# A helical minibinder on the strands of a bacterial TNase-like protein

The surface covered on this bacterial TNase-like domain-containing protein is made mostly of β-strands, with neighbouring loops and a little helix at its margin. A minibinder of 69 residues lays its second and third helices across it. Any effect on binding described here is a prediction: structures and outcomes alike are computed, not measured.

Target sequence: MIGAVIMCLVVAASDADTVRCADGRRVRLAGISALERDGSCNSRPYCPAMRHKQAQPIAARLTLGRTIAFRVVGKSYDRDVGENKALRCALVQSGAAVEWPRYMRRYRLRGCGR

Starting binder: SAEALIREVKRKLEELTRARRRGEVDRREALRILDRLGRELERKMRGMSEEEVERVLAEADRLARRVFR

Here is the predicted structure of the unmutated complex.
């Protein structure tokens, strides 16, 4: 399903799976999960080993100050769920996040190897 | 076609980047231009395959990174 495209100038990367755009919108990255600040994992048994303290700076380096094109695939509370395969795969390859199979299927996302 | 849309996106983003570097477009106007491009992409990608959409968005992402550098 083709949805809206957000051209997001990233002004905040509060954790490894969520960014805030200059226009105030929050984008949750589709299909992945990062550990919460307290180390909890909402995606068990699919949990990254990397703690928030190390994961957030990696996500920040990949996103802050850049304009990223997200395809909106869903909504989660007050956030758009946005897909960008290059960003998702960079975060997974770094260990900052893991793919979450239920949501990879739900949003029909292609895995990082193909 | 996805190729035609990619060429159009490239032209627009390269022009915006040049205009930014020359000081002709400020941050707020650049954000408005990018928002308009996002709406245009949604419209023009209707009916494209998932693979075509991925190609268009990958190129838009690559080019858009330069707008505020």
């Amino acid at each position: 399903m083709i949805g809206a495209v957000i051209m997001c100038l990233v002004v905040a990367a509060s954790d490894a799976d969520t960014v805030r755009c200059a226009d105030g919108r929050r984008v949750r990255l589709a299909g992945i999960s990062a550990l919460e600040r307290d180390g909890s994992c909402n995606s068990r048994p699919y949990c990254p080993a990397m703690r928030h303290k190390q994961a957030q700076p990696i996500a920040a380096r990949l996103t802050l100050g850049r304009t990223i094109a997200f395809r909106v695939v869903g909504k989660s509370y007050d956030r758009d769920v946005g897909e960008n395969k290059a960003l998702r795969c960079a975060l997974v390859q770094s260990g900052a996040a893991v793919e979450w199979p239920r949501y990879m299927r739900r949003y029909r996302l292609r895995g990082c190897g193909r | 076609s996805a190729e035609a849309l990619i060429r159009e996106v490239k032209r627009k983003l390269e022009e915006l980047t040049r205009a930014r570097r020359r000081g002709e477009v400020d941050r707020r106007e650049a954000l408005r231009i990018l928002d308009r491009l996002g709406r245009e992409l949604e419209r023009k990608m209707r009916g494209m395959s998932e693979e075509e959409v991925e190609r268009v968005l990958a190129e838009a992402d690559r080019l858009a990174r330069r707008v505020f550098r």

At the start, binder helix 2 lies over the target's N-terminal strand, from G3 to L9. Helix 3 runs from target R110 past R71, A69 and T67 towards R66. Each round makes one or two substitutions in the running best and is compared with it.

## The R110 loop and the N-terminal strand

Round 1 makes E50→A in binder helix 3, where the glutamate only grazes target R110. The variant ranks better and becomes the running best. The alanine is just as loosely in touch with R110, so the contacts do not explain the gain. Alanine favors helices, and the change may also ease repulsion among the acidic residues in this part of the binder.

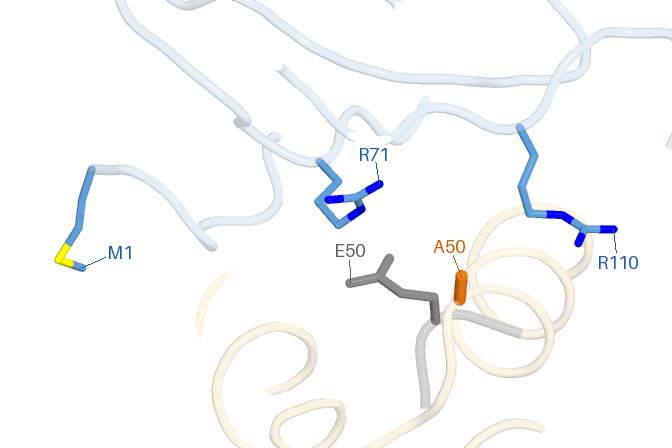
E50→A near target R71 and R110, with the old side chain in gray, the new one in orange and target residues in blue. Each close-up shows one of several predicted models, with close polar atoms joined by dashes; the text follows the consensus of the predictions, so the two can differ.

Round 2 combines L41→I and E51→D. Binder L41, in helix 2, packs against target V5, while E51, in helix 3, brushes target R110. The modelled interface improves, and both substitutions are carried forward. I41 touches V5 and M7 only lightly, but D51 forms a salt bridge with R110. Elsewhere, binder L37 settles on target M7, D61 on A69, and R65 gains a backbone hydrogen bond with T67, while L31 leaves A22. The salt bridge or the adjusted seating could be responsible, and neither substitution can be credited alone.

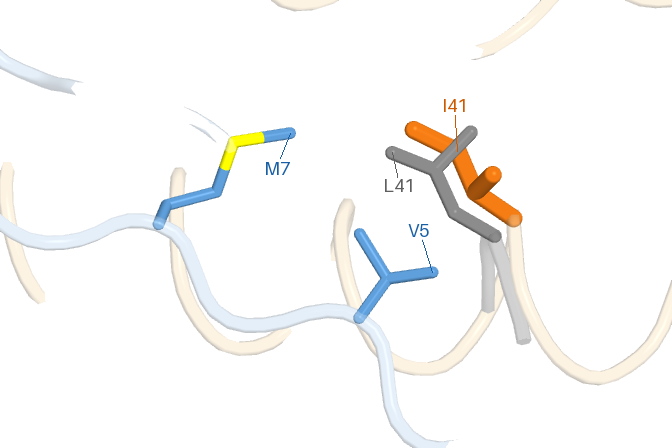
L41→I beside target V5 and M7.

Round 3 makes L34→M and M45→F, both in helix 2. Binder L34 rests on target M7, and M45 has slight contact with target V5. By the model, this variant is far less likely to bind, and it is dropped. It has no reliable predicted placement, so there are no new contacts to read. A flexible methionine may fit M7 less well, or a rigid phenyl ring may disturb the binder's own packing, but the pair leaves the cause open.

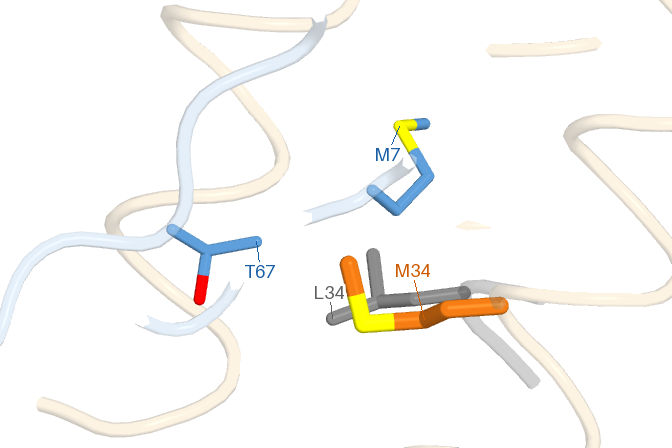
L34→M with target M7 and T67.

Round 4 tests E54→D in helix 3. In the running best, this glutamate makes salt bridges with target K85 and R110. The variant comes out behind in the prediction and is not kept. Aspartate holds on to R110 but loses K85. Binder D35 gains a salt bridge with target R25 and L31 returns to A22, while the contacts that L37, D61 and R65 gained in round 2 disappear. With the charge unchanged, the likely issue is reach: aspartate is a methylene shorter and seems unable to span both basic residues.

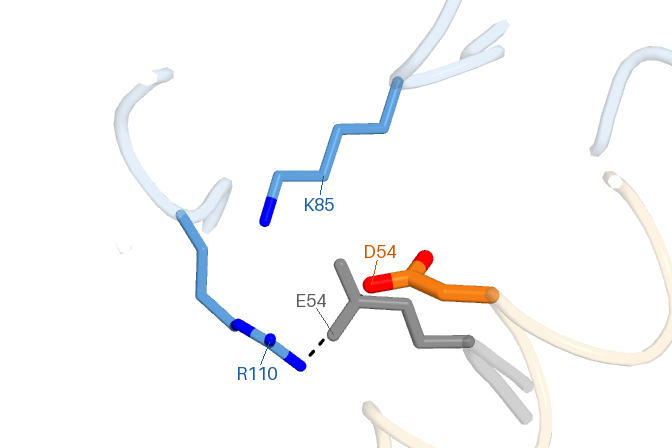
E54→D with target K85 and R110.

Round 5 pairs L34→M with L57→A. Binder L34 lies against target M7, and L57, in helix 3, starts out packed on target V5 and R71. The result ranks far worse, with no dependable binding pose, and the running best stands. Alanine removes most of a hydrophobic side chain from the middle of the interface, which plausibly leaves a gap. However, L34→M is shared with round 3 and could contribute to both collapses.

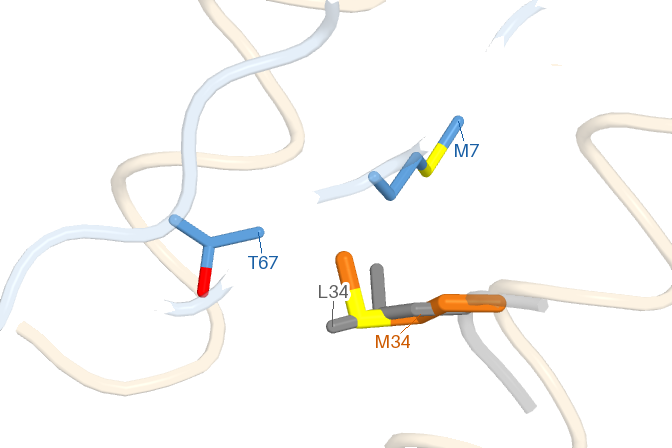
L34→M shown against target M7 and T67.

## The R66 end and the borders of the strand face

Round 6 makes R62→E and R65→T in helix 3. Binder R62 has no lasting contact with the target. Binder R65 packs on target I68 and shares a backbone hydrogen bond with T67, but its positive charge sits close to target R66. The variant is superior by the score and takes over as the running best.

E62 also makes no lasting contact, whereas T65 packs on target R66 and hydrogen-bonds to the T67 backbone. Binder L57 shifts from target V5 and R71 to A69, E42 gains V5, D61 gains I68, and L37 leaves M7. Relief of the repulsion between arginines is a reasonable explanation. Both substitutions make the binder less positive, though, so E62 may share in the benefit.

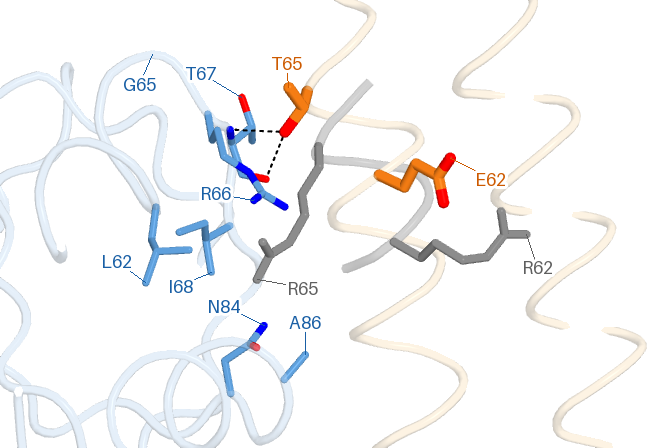
R65→T and R62→E with target R66, T67, I68, N84 and their neighbours.

Round 7 tries R39→H in helix 2, where the arginine scarcely reaches target V5. The ranking is essentially unchanged, and R39 stays. Histidine makes no consistent contact with the target, which suggests that this position contributes little to the interface.

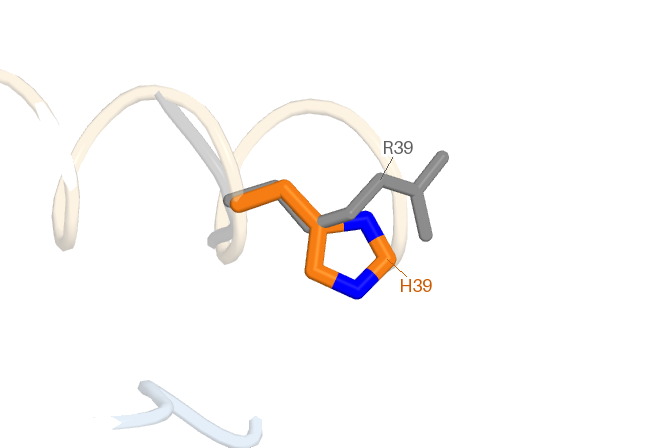
R39→H, with no target residue close enough to be drawn.

Round 8 combines E42→D in helix 2 with V53→Y in helix 3. Binder E42 lies across target G3, A4 and V5, and V53 just touches target R71. The modelled interface deteriorates sharply, and both substitutions are discarded. D42 keeps A4 and V5 but loses G3. Y53 packs on R71 and hydrogen-bonds to it, while binder L57 moves from A69 to V5. The shorter acid may cover the strand less well, or the bulky tyrosine may push helix 3 out of place. Either way, the added hydrogen bond does not make for a better design.

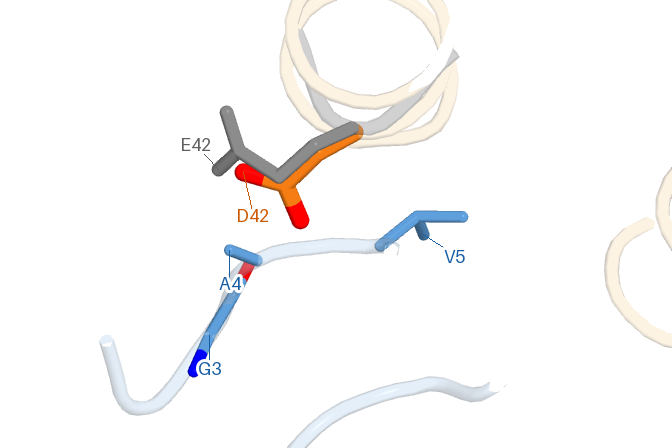
E42→D beside target G3, A4 and V5.

Round 9 makes F68→V near the end of helix 3, where the binder's aromatic ring packs on target L9. The variant is inferior by the score, so F68 remains. Valine finds no stable contact, and the binder shifts: L13 meets target M7, R27 and L31 engage the A22–D23 loop, L31 leaves L9, and D61 loses its hydrogen bonds to target A69 and N84. A large hydrophobic side chain on L9 appears to help hold the whole binder in position.

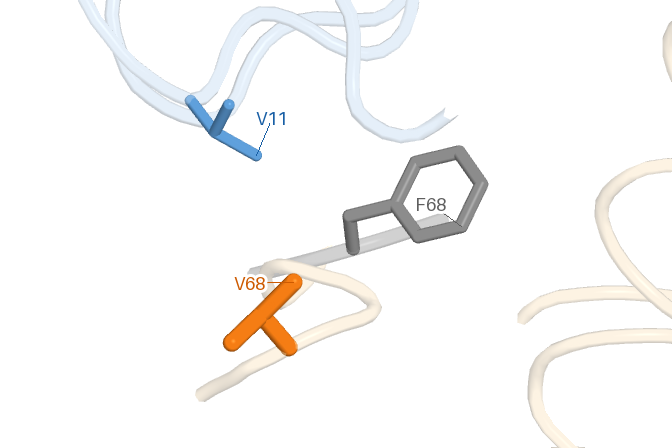
F68→V near target V11, with the old binder laid onto the new pose.

## Helix 3 against A69 and N84

Round 10 makes D61→N and A64→L. Binder D61 packs on target I68 and hydrogen-bonds to N84 and the backbone of A69, while binder A64 sits against target T67. The pair ranks worse and is set aside. N61 preserves both hydrogen bonds, and L64 spreads over target M7, T67 and A69. However, binder T65 loses its hold on R66 and T67, and L57 trades A69 for V5. The leucine may wedge the helix away from the strand, although the asparagine's part cannot be separated out.

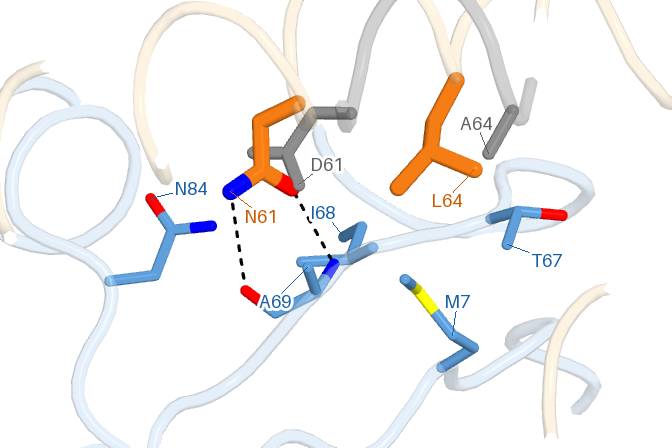
D61→N and A64→L with target M7, T67, I68, A69 and N84.

Round 11 returns to the same aspartate, with its links to target I68, A69 and N84, and makes D61→S alone. This design is more likely to bind, by the model, and becomes the running best. Serine gives up the packing on I68 but keeps the hydrogen bonds to N84 and the A69 backbone. Binder L57 now covers V5 as well as A69. A small hydroxyl probably supplies the same links with less bulk and without the cost of partly burying a charge. Asparagine is also neutral, but it is larger and is tested only alongside L64.

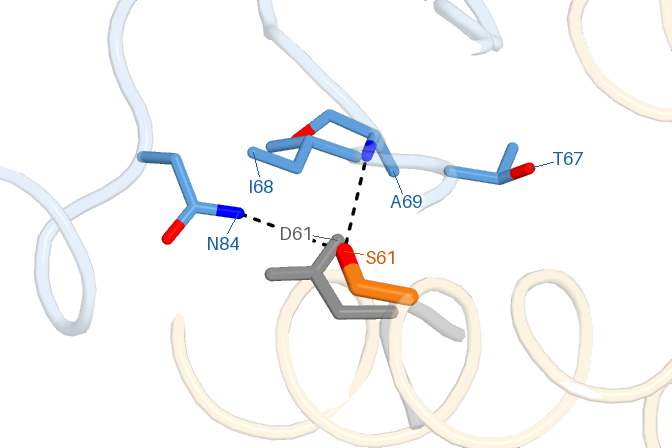
D61→S with target T67, I68, A69 and N84.

Round 12 makes the neighbouring substitution A60→Q. The binder's alanine is in faint contact with target M7 and A69. The variant comes out far behind in the prediction and is dropped. Glutamine packs on both residues, and binder E42 gains target G3, but I41 loses its packing on V5 and L57 loses A69. A long polar side chain seems to crowd this nonpolar spot and displace more useful contacts.

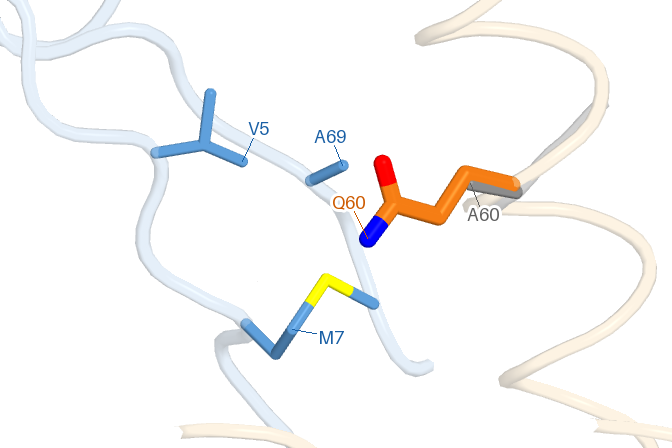
A60→Q among target V5, M7 and A69.

## The basic patch and the hydrophobic centre

Round 13 makes V53→T and E54→L in helix 3. Binder V53 skims target R71, and E54 packs on target K85 while forming salt bridges with K85 and R110. The modelled interface deteriorates, so neither is kept. T53 has no regular target contact. L54 still packs on K85 but cannot form either salt bridge, and binder A50 loses the packing it has by now on R110. The missing charge is the likelier cause, in keeping with round 4, though the threonine may also matter.

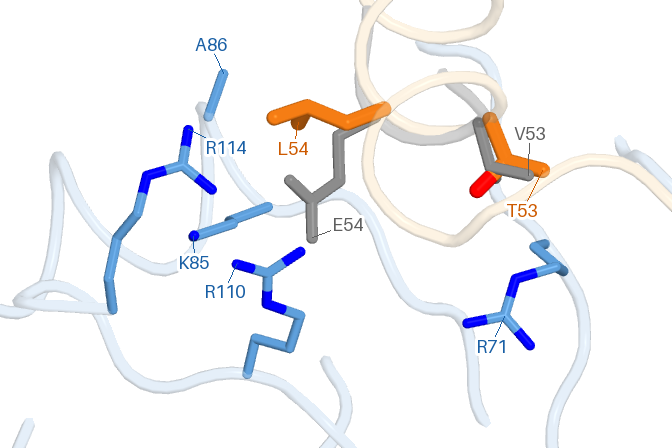
E54→L and V53→T with target R71, K85, A86, R110 and R114.

Round 14 combines R27→M and L34→V in helix 2. Binder R27 lightly touches target L9, V11 and A22, and L34 packs on target M7. The variant comes out about level in the prediction, and the running best is retained. M27 only grazes L9, while V34 still packs on M7. Position 34 therefore seems to accept a smaller branched hydrophobic residue, at least in this pairing.

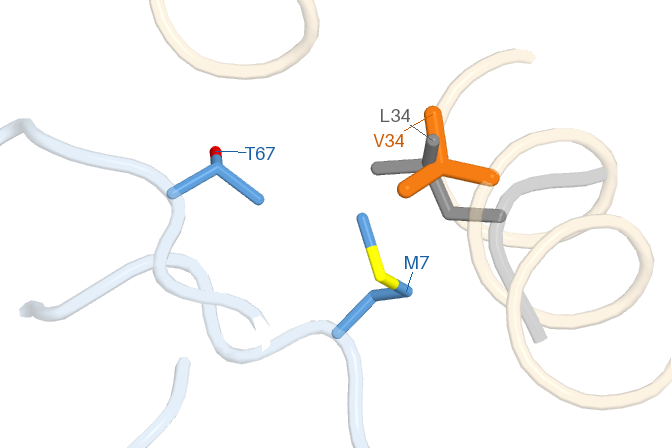
L34→V with target M7 and T67.

Round 15 makes D51→E, restoring the starting residue where the binder's aspartate has a salt bridge with target R110. The design ranks about the same, and D51 stays. E51 packs on R110 without the salt bridge, and binder E54 gains packing on R110 as A50 loses it. Either the bridge matters little or the new packing compensates, which is a caution against crediting it with the gain in round 2.

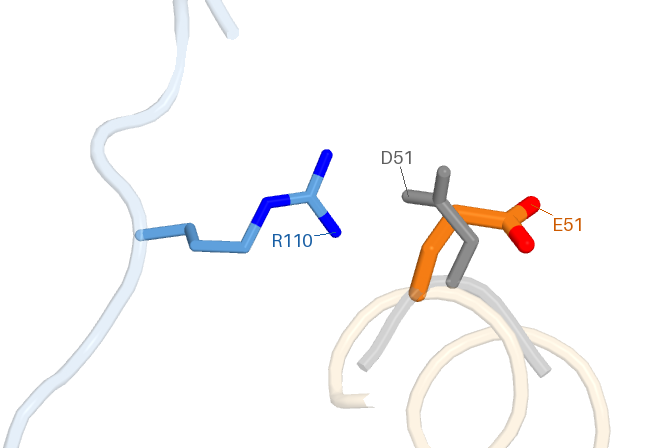
D51→E beside target R110.

Round 16 tests L57→D in helix 3, where the leucine covers target V5 and A69. By the model, the variant is far less likely to bind, and it is discarded. The prediction settles on no trustworthy pose. Aspartate probably fails because it removes hydrophobic packing and puts a charge against a nonpolar surface. This single substitution also supports the idea that losing L57 matters in round 5.

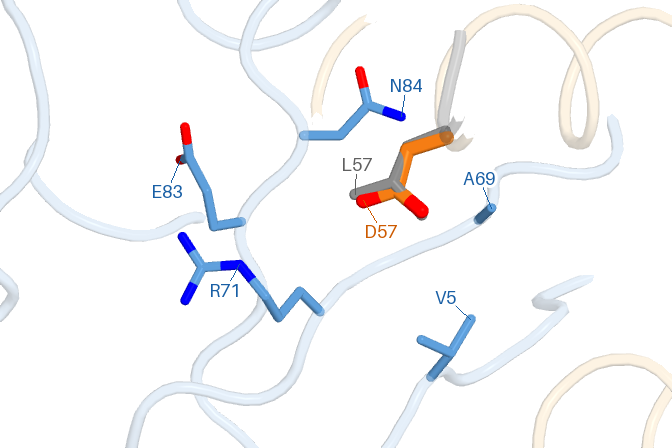
L57→D with target V5, A69, R71, E83 and N84, the variant laid onto the earlier design's pose.

## The interface as a whole

The overall best is the design from round 11, carrying L41→I, E50→A, E51→D, D61→S, R62→E and R65→T. It ranks far better than the start, and its interface is predicted with confidence.

Final binder: SAEALIREVKRKLEELTRARRRGEVDRREALRILDRLGREIERKMRGMSADEVERVLAEASELATRVFR

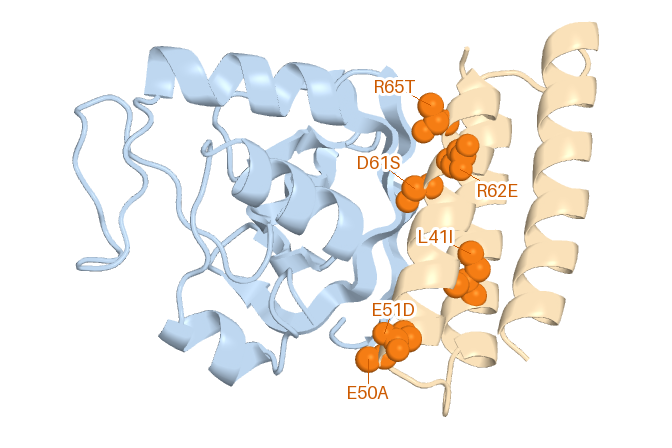
The whole final complex, with the target in pale blue, the binder in pale orange and the side chains that differ from the start as orange spheres.

The predictions favor hydrophobic cover along the target's strands. Binder L57 on target V5 and A69, and F68 on L9, have the clearest support. I41 on V5, L31 on L9 and a leucine or valine at position 34 on M7 complete the patch, with E42 lying over A4 and V5.

Along helix 3, the predictions favor small side chains where the binder runs close to the target: alanine at 60 and probably at 64, and serine at 61 to hydrogen-bond with target N84 and the A69 backbone. An uncharged threonine at 65 appears to suit target R66 and T67. The basic pair K85 and R110 is best served by a glutamate at binder position 54, long enough to reach both. Beside it, alanine is preferred to glutamate at 50, and either acid serves at 51.

The changes to avoid are a charge at 57, a small residue at 68, a bulky polar residue at 60, and a shorter or uncharged residue at 54. Methionine at 34, phenylalanine at 45, aspartate at 42, tyrosine at 53 and leucine at 64 are suspect, but each appears only in paired substitutions. Extra contacts from a larger side chain are not favored when they displace the packing already there.